# Side-chain swaps in a nanobody against an AraC effector-binding domain-containing protein

The target is an AraC effector-binding domain-containing protein.

Target sequence: MDQQTTQPLEPRMKDGKALVIAGVQGRYSKATAGDIPKLWGVFDDSVKHIKKRVDGVSYGVCHNPSHGEFDYMAGVEVPSKGDVPSNFEFVELPAHHYAVFPHYGPVQALEQTYERIMFEWLPHSGYKVAGADFERYSADFDVRKGTGTVEIWLPVEPR

Starting nanobody, numbered sequentially like the target: QVQLVESGGGLVQAGGSLRLSCAASGLTDSIDYYAWFRRAPGKEREFVAAIYVSGGRTYYADSVKGRFTISRDHAKNTVSLQMNSLRPEDTAVYYCAAPTDPLRTLFWPLDEFDYWGQGTRVTVSA

Folding the sequences together gives this model.
Amino acid sequence: MDQQTTQPLEPRMKDGKALVIAGVQGRYSKATAGDIPKLWGVFDDSVKHIKKRVDGVSYGVCHNPSHGEFDYMAGVEVPSKGDVPSNFEFVELPAHHYAVFPHYGPVQALEQTYERIMFEWLPHSGYKVAGADFERYSADFDVRKGTGTVEIWLPVEPR
Amino acid sequence: QVQLVESGGGLVQAGGSLRLSCAASGLTDSIDYYAWFRRAPGKEREFVAAIYVSGGRTYYADSVKGRFTISRDHAKNTVSLQMNSLRPEDTAVYYCAAPTDPLRTLFWPLDEFDYWGQGTRVTVSA
């Protein structure tokens, strides 16, 4: 059963500066990724103690893939490594050129947006992946209503 | 270890059809999706189609959309590619492939799939 043709993905391209993300991290597989919302709960309880948070944006950073697993951090931008709660870790994201894809709809459908990027856009883009990708949740994102923007930021370089 | 073995290639005239098959064996429980790639002489491998194990979602390269259909038989652990309305530019060696890492956190370039079959040749004559 093949899917019907959908609107083609059209990212905006953006140069992003280096970022320091502070947050809580877990290790997940495809089978356990459904537990990521619990990580966001832990993060939400702890983020109130971050004194030098840059803005209201939240980040979901996917990195260190290995043997069917990956690290996932729920976090916020901080100006530098510094005083954070003891359960917080840091991820440094270098400056990159990004393909930025909006995601509308429930966060449960986010995996399908990743699949479309991989199979529908990336092969014809002239780019290859340059590093860790991340989800960017707008400052006005309302979890209860599901309103606001979620974007996938994919770092790329010319193929 | 996962082993992938392709079959069903051959010579066909333009406008004809072929069905390729990929038999998967070994430790396949962690495989999230299977893909077909192809390599024409003197060119790099290019993506053709993919099918997810759970839910059966499918994806196709624009050049084959509407002509090719990927499917999976869970009981036989096989993945098939039905190729209709074949054109001379479809001439290639076709490879079945499977990743070992989950999709969500890593976008694979073509050359980072962990398991590849040996390939099956498809030749489409004008």
């Amino acid at each position: 059963m093949d899917q019907q043709t959908t609107q083609p993905l059209e990212p905006r391209m953006k140069d992003g500066k280096a970022l320091v993300i502070a947050g809580v991290q877990g290790r997940y597989s495809k089978a356990t990724a459904g537990d990521i919302p619990k990580l966001w709960g832990v993060f939400d309880d702890s983020v109130k103690h971050i004194k030098k948070r840059v803005d209201g944006v939240s980040y979901g950073v996917c990195h260190n893939p290995s043997h069917g697993e990956f690290d996932y951090m729920a976090g916020v931008e901080v100006p530098s490594k510094g005083d954070v709660p003891s359960n917080f870790e840091f991820v440094e994201l270098p400056a990159h050129h990004y393909a930025v894809f909006p995601h509308y709809g429930p966060v449960q459908a986010l995996e399908q947006t990743y699949e479309r990027i991989m199979f529908e856009w990336l092969p014809h883009s002239g780019y290859k992946v340059a590093g860790a990708d991340f989800e960017r949740y707008s400052a006005d994102f309302d979890v209860r209503k599901g309103t606001g923007t979620v974007e996938i930021w994919l770092p790329v370089e010319p193929r | 270890q996962v082993q992938l073995v392709e079959s069903g290639g051959g010579l066909v005239q333009a406008g004809g059809s072929l069905r390729l098959s990929c038999a998967a064996s070994g430790l396949t429980d962690s495989i999230d999706y299977y893909a077909w790639f192809r390599r024409a002489p003197g060119k790099e491998r290019e993506f053709v189609a993919a099918i997810y194990v759970s839910g059966g979602r499918t994806y196709y390269a624009d050049s084959v959309k509407g002509r090719f259909t990927i499917s999976r038989d869970h009981a036989k652990n096989t993945v098939s590619l039905q190729m209709n309305s074949l054109r001379p530019e479809d001439t290639a060696v076709y490879y079945c492939a499977a990743p070992t890492d989950p999709l969500r956190t890593l976008f694979w370039p073509l050359d980072e799939f962990d398991y590849w079959g040996q390939g099956t040749r498809v030749t489409v004559s004008a």

Every structure and binding outcome below comes from computation rather than experiment.

1. The first candidate, P109D, replaces a binder CDR3 proline that has no steady target contact. Upon this swap, the complex is predicted to form more readily, and the candidate becomes the baseline. D109 also lacks a steady contact, but binder S30 gains a backbone hydrogen bond to target K30, and binder P102 and L110 reach target K30 and M118, respectively. Removing the rigid proline may let the loop settle differently.

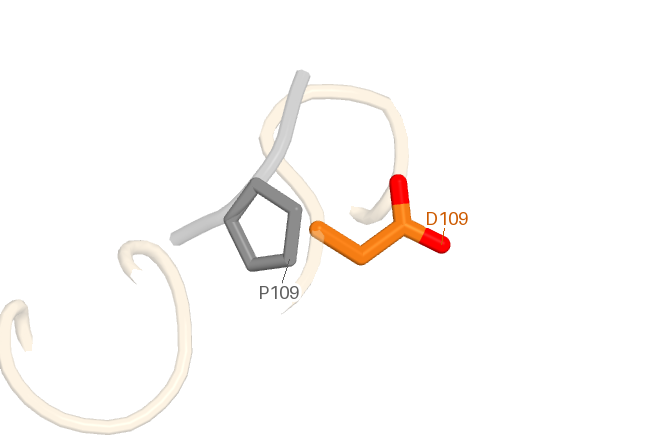
P109D, with the old binder laid onto the new pose, the old side chain gray and the new orange; target residues, blue in close-ups, are too distant to appear. These views use one predicted model apiece and draw its polar contacts as dashes; the text counts only contacts that most of the models share.

2. A50L enlarges a CDR2 alanine that rests against target F119. This variant is predicted to bind far less tightly than the baseline and is dropped. No reliable pose emerges, but a plausible reading is that leucine needs more room than the existing fit against F119 allows.

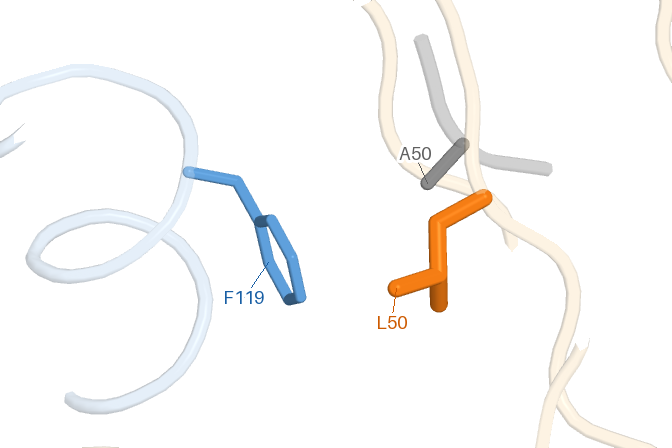
A50L beside target F119.

3. I31V+D101T changes a CDR1 isoleucine that grazes target K30 and a CDR3 aspartate that lies against target G68. In the model, the variant seems to bind about as strongly as the baseline, which stays. Neither new residue holds a steady contact, and the pose shifts, with binder L103 trading target M118 for E111. Gains and losses may roughly cancel.

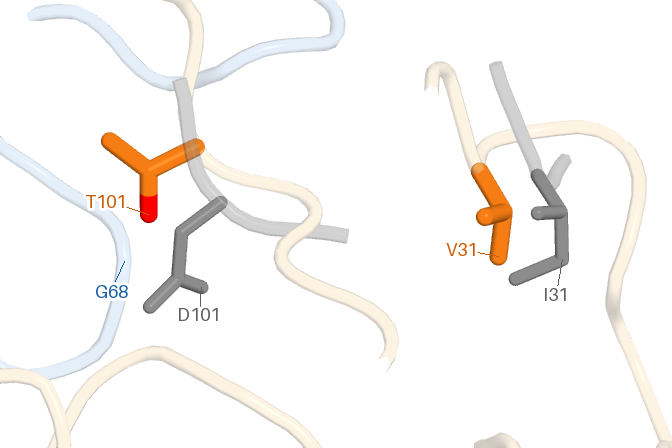
I31V+D101T with target G68.

4. D32I removes a CDR1 aspartate that packs against target K30 and forms a salt bridge with it. The swap makes the nanobody bind far worse in the prediction and is not kept. The variant cannot be placed with confidence. Isoleucine offers the lysine no charge partner, which probably contributes.

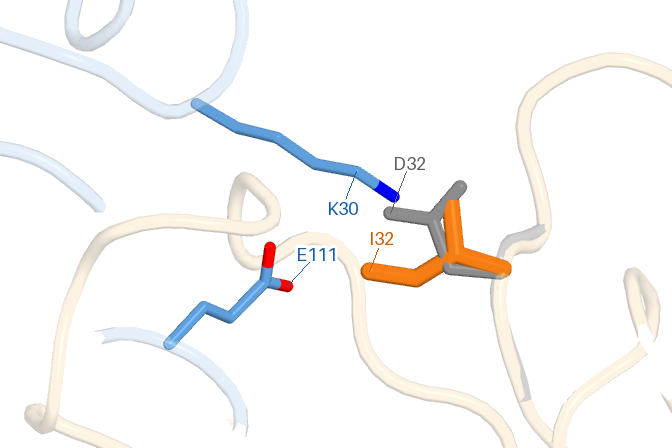
D32I laid onto the earlier pose, with target K30 and E111.

5. P102L+L110F alters CDR3, where the proline touches target K30, G68 and F70 and the leucine touches target M118. This variant is predicted to be about as effective a binder as the baseline and is not adopted. In a shifted pose, L102 keeps only target K30, while F110 covers target M118, F119 and P123. The broader hydrophobic contact may offset what the proline supplied, though neither swap is tested alone.

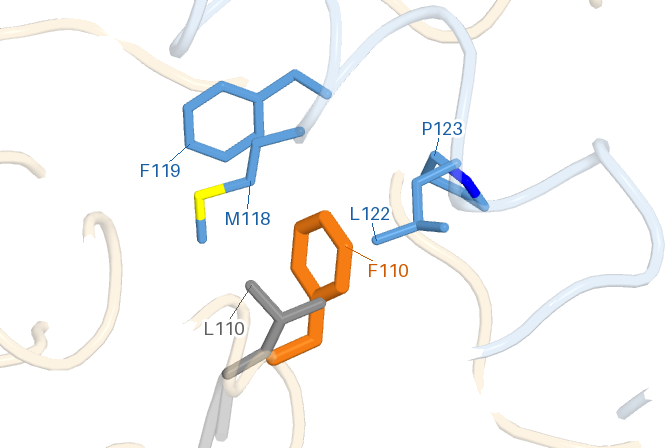
L110F among target M118, F119, L122 and P123.

6. A50Y+R57K+R104V spans CDR2 and CDR3. Binder A50 touches target F119, while R57 touches target Q112 and pairs with E115. Binder R104 contacts target C62 and Y114, hydrogen-bonds to that tyrosine and forms a salt bridge with target E135. In silico, the combination should lower affinity sharply, so the baseline stands. With no dependable pose, crowding at position 50 and loss of the charge at 104 are both possible causes.

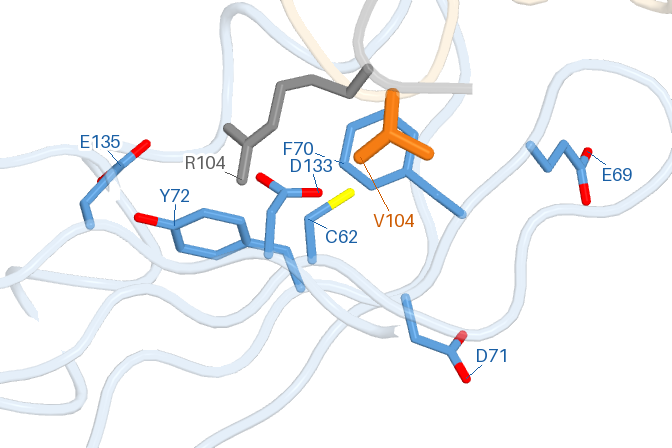
R104V laid onto the earlier pose, with target residues including C62, Y72 and E135.

7. D32K+T105G reverses the charge facing target K30 and removes a CDR3 side chain lying against target P65 and F70. Upon these swaps, the modelled complex forms far less readily, and both are discarded. No convincing pose results. Repulsion between the two lysines is plausible, but this candidate cannot separate it from any effect of the glycine.

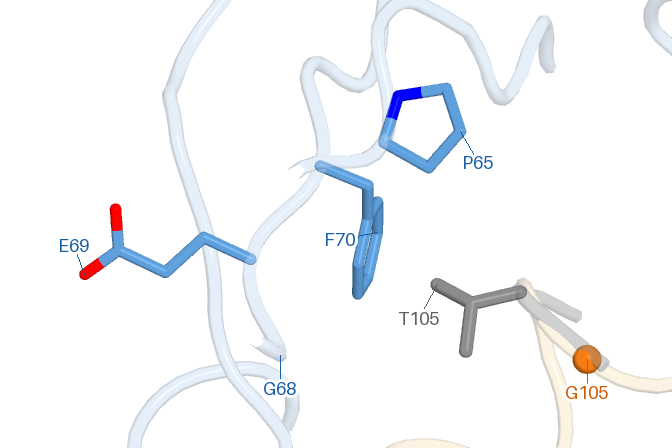
T105G with target P65, G68, E69 and F70.

8. D101G+W108Y shrinks two CDR3 residues: the aspartate against target G68, and the tryptophan against target P65, G131 and A132. The variant is predicted to bind more tightly and becomes the baseline. G101 only brushes target K30 and G68, Y108 retains target P65 and G131, and binder P102 exchanges target G68 for S29. These modest contact changes do not explain the gain, which belongs to the pair.

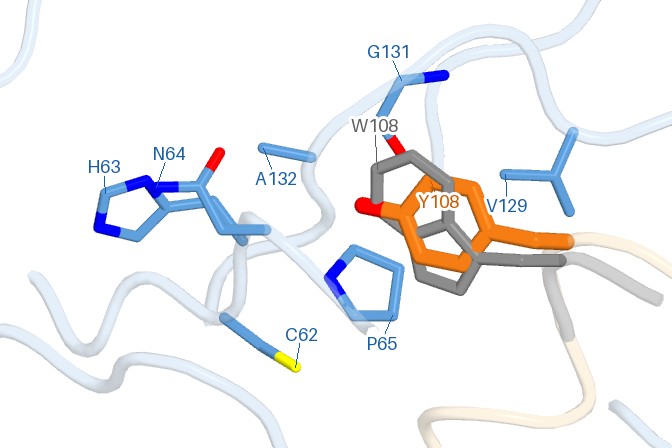
W108Y with target residues including P65, G131 and A132.

9. D32K+F107G changes the aspartate resting against target K30 and a CDR3 phenylalanine surrounded by target Y114, I117, M118, V129, D133 and L154. By computation, this variant seems to bind far less strongly than the baseline, and it is set aside. It has no trustworthy pose. Glycine would leave a largely hydrophobic pocket empty, although the charge reversal could account for the loss by itself.

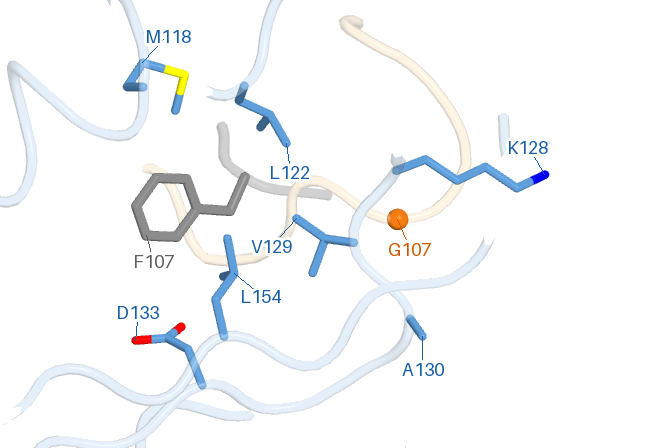
F107G laid onto the earlier pose, with target residues including M118, V129 and L154.

10. D32K now appears alone, again replacing the aspartate beside target K30. It makes predicted binding far worse, and the baseline is unchanged. Once more the model finds no reliable placement, perhaps because a positive side chain suits the neighbouring lysine poorly. Since this swap is enough for a large loss, candidates 7 and 9 say little about their glycines.

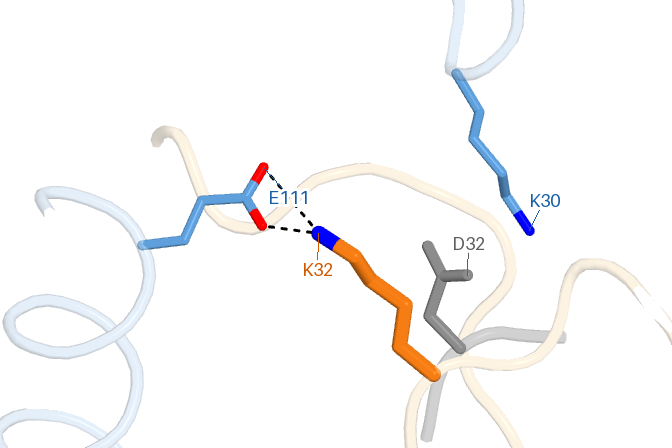
D32K with target K30 and E111.

11. Y52R+R57S+T105G changes two CDR2 residues and one in CDR3. Binder Y52 grazes target E115, R57 pairs with that glutamate and touches target Q112, and T105 meets target P65 and F70. This variant is a stronger predicted binder, and all three swaps carry forward. R52 takes over the salt bridge to target E115 and also packs against it, while S57 and G105 make only faint contact. Binder D29 and L103 gain backbone hydrogen bonds to target K30 and E111, respectively. Position 52 may present the arginine better, but no swap is isolated.

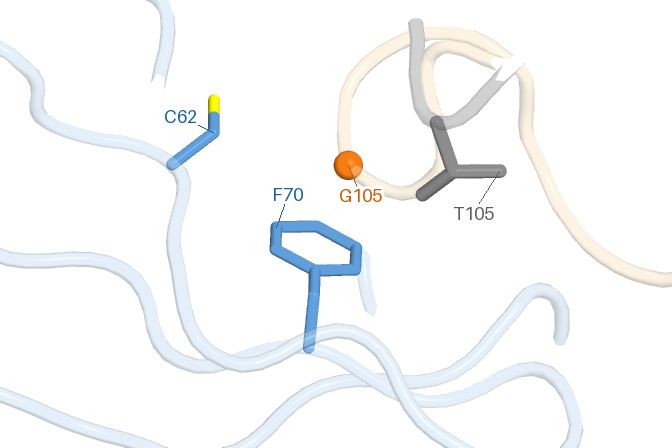
T105G with target C62 and F70, the old binder laid onto the new pose.

12. Y33R replaces a CDR1 tyrosine that hydrogen-bonds to target E111 and E115 and lies against E115 and F119. In silico, the swap should lower affinity greatly, and it is rejected. No credible pose remains. Although arginine complements glutamate in charge, this site probably prefers tyrosine's combination of an aromatic ring and a precisely placed hydroxyl.

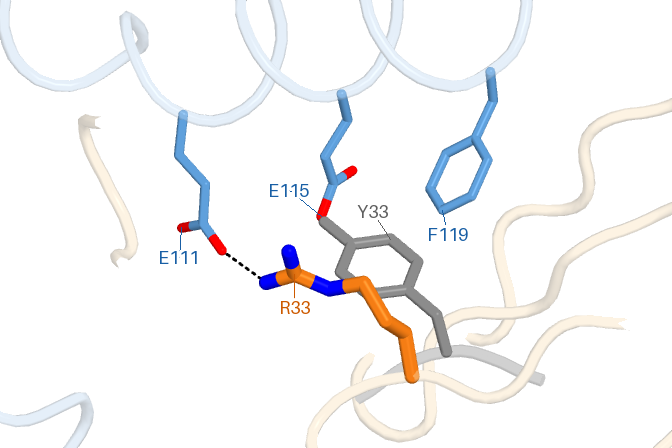
Y33R with target E111, E115 and F119.

13. R104K+L106I makes two chemically conservative changes in CDR3. Binder R104 touches target I36 and Y114, hydrogen-bonds to Y72, makes a backbone hydrogen bond to E111 and pairs with E135. Binder L106 lies against target P65, G68 and F70. Upon these swaps, the complex is expected to form far less readily, so neither is kept. K104 retains only target Y114, and I106 trades its packing for a backbone hydrogen bond to target D133. Lysine may lack the reach and branched hydrogen bonding of arginine, though the isoleucine could also contribute.

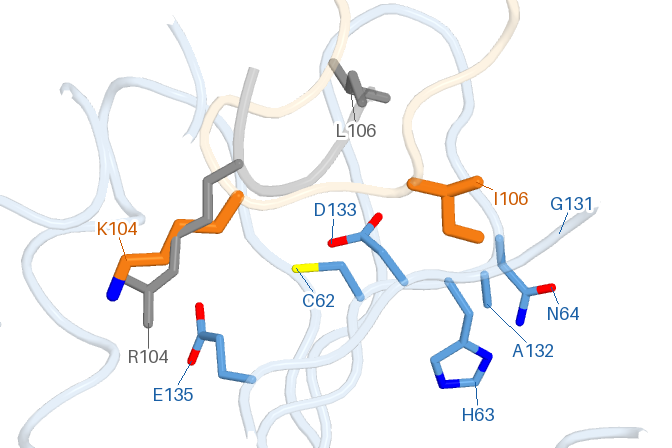
R104K+L106I with target residues including C62, D133 and E135.

14. L103F+R104K+D109S changes the same arginine and two other CDR3 residues. Binder L103 contacts target Y114, E115 and M118 and has a backbone hydrogen bond to E111, while binder D109 now touches target K128. The variant is predicted to bind far less tightly than the baseline and is dropped. The pose shifts: F103 keeps only target Y114, K104 moves to target C62, P65 and F70, and S109 has no steady partner. Both lysine variants lose the salt bridge to target E135, which suggests, without proving, that arginine matters here.

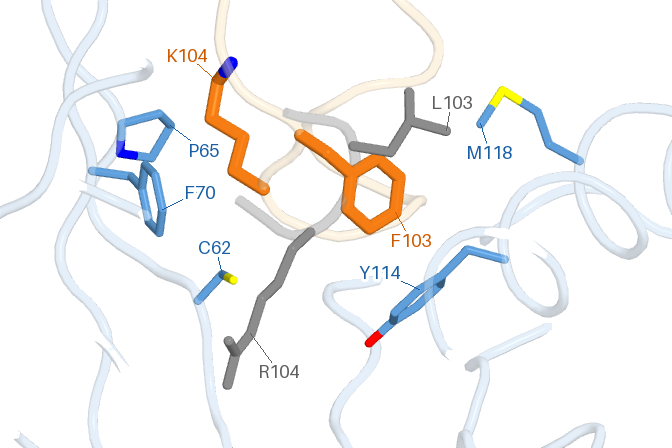
L103F+R104K with target C62, P65, F70, Y114 and M118, the old binder laid onto the new pose.

15. D32W+A50F+L106T replaces the aspartate paired with target K30, the alanine against target F119, and the leucine against target P65, G68 and F70. In the model, it seems to bind less strongly than the baseline, which is retained. W32 touches target K30 and F70 without a salt bridge, F50 meets target E115 and F119, and T106 keeps only target P65. The pose shifts, and binder Y33 loses its hydrogen bond to target E115 and its contact with F119. The larger rings may be accommodated only by disturbing neighbouring interactions.

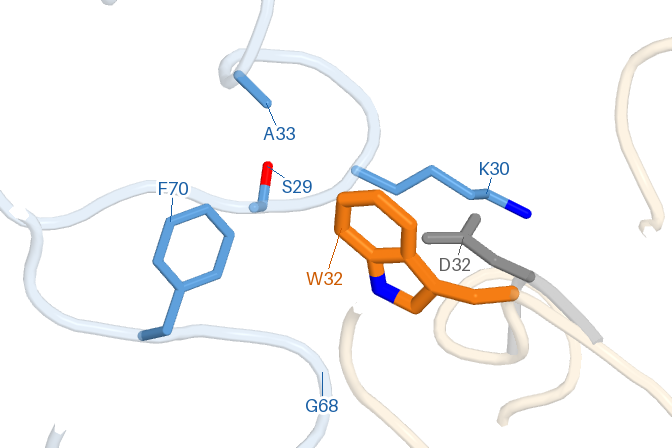
D32W with target residues including K30 and F70, the old binder laid onto the new pose.

16. F113A trims a CDR3 phenylalanine that sits against target M118 and F119. The swap makes the nanobody bind far worse in the prediction and is not kept. A113 has no steady target contact, and binder D29 and R104 lose their backbone hydrogen bonds to the target, although other contacts appear. The ring probably both covers a hydrophobic patch and supports the loop.

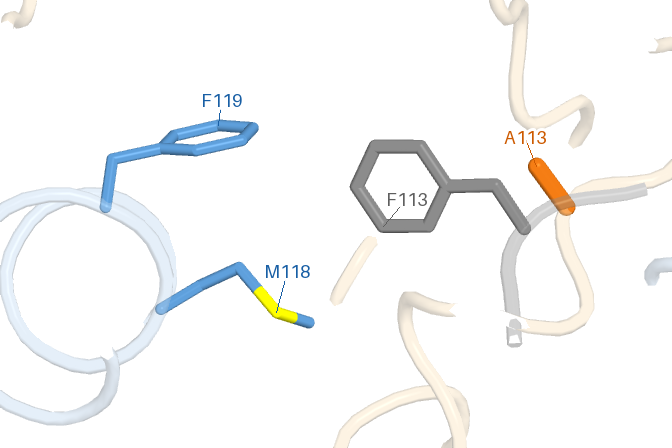
F113A with target M118 and F119.

The best design is candidate 11, which carries Y52R+R57S+D101G+T105G+W108Y+P109D relative to the start. It is predicted to bind far better than the starting nanobody, and its interface is modelled with moderate confidence.

Final sequence: QVQLVESGGGLVQAGGSLRLSCAASGLTDSIDYYAWFRRAPGKEREFVAAIRVSGGSTYYADSVKGRFTISRDHAKNTVSLQMNSLRPEDTAVYYCAAPTGPLRGLFYDLDEFDYWGQGTRVTVSA

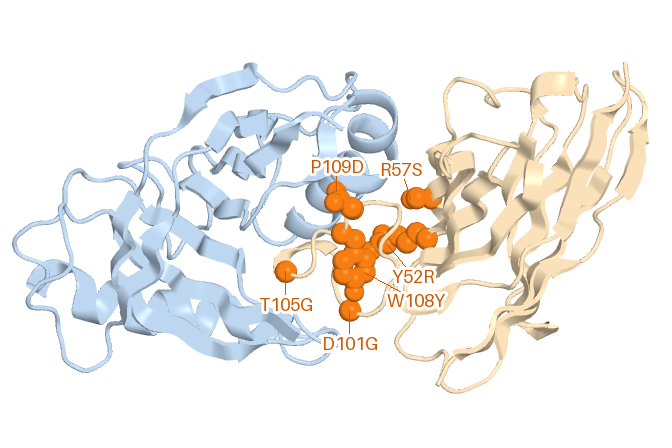
The final complex, with the target pale blue, the binder pale orange and side chains that differ from the start as orange spheres.

The predictions favor a binder that covers the target's helical surface around Y114, M118 and F119 while pairing with nearby charges. Single swaps give the clearest support for four binder residues: acidic D32 beside target K30, tyrosine Y33 at target E111, E115 and F119, small A50 against target F119, and aromatic F113 over target M118 and F119.

Combined swaps and modelled contacts give less direct support for binder arginines at 52 and 104, facing target E115 and E135, and for leucines at 103 and 106. Binder F107 fills a mostly hydrophobic pocket, although its contribution is never isolated. Glycines at 101 and 105, serine at 57 and tyrosine at 108 are compatible with improved predicted binding, and aspartate is favored over proline at 109.

The predictions argue against a positive or hydrophobic residue at binder position 32, arginine at 33, added bulk at 50, loss of the ring at 113 and, more tentatively, lysine as a substitute for arginine at 104.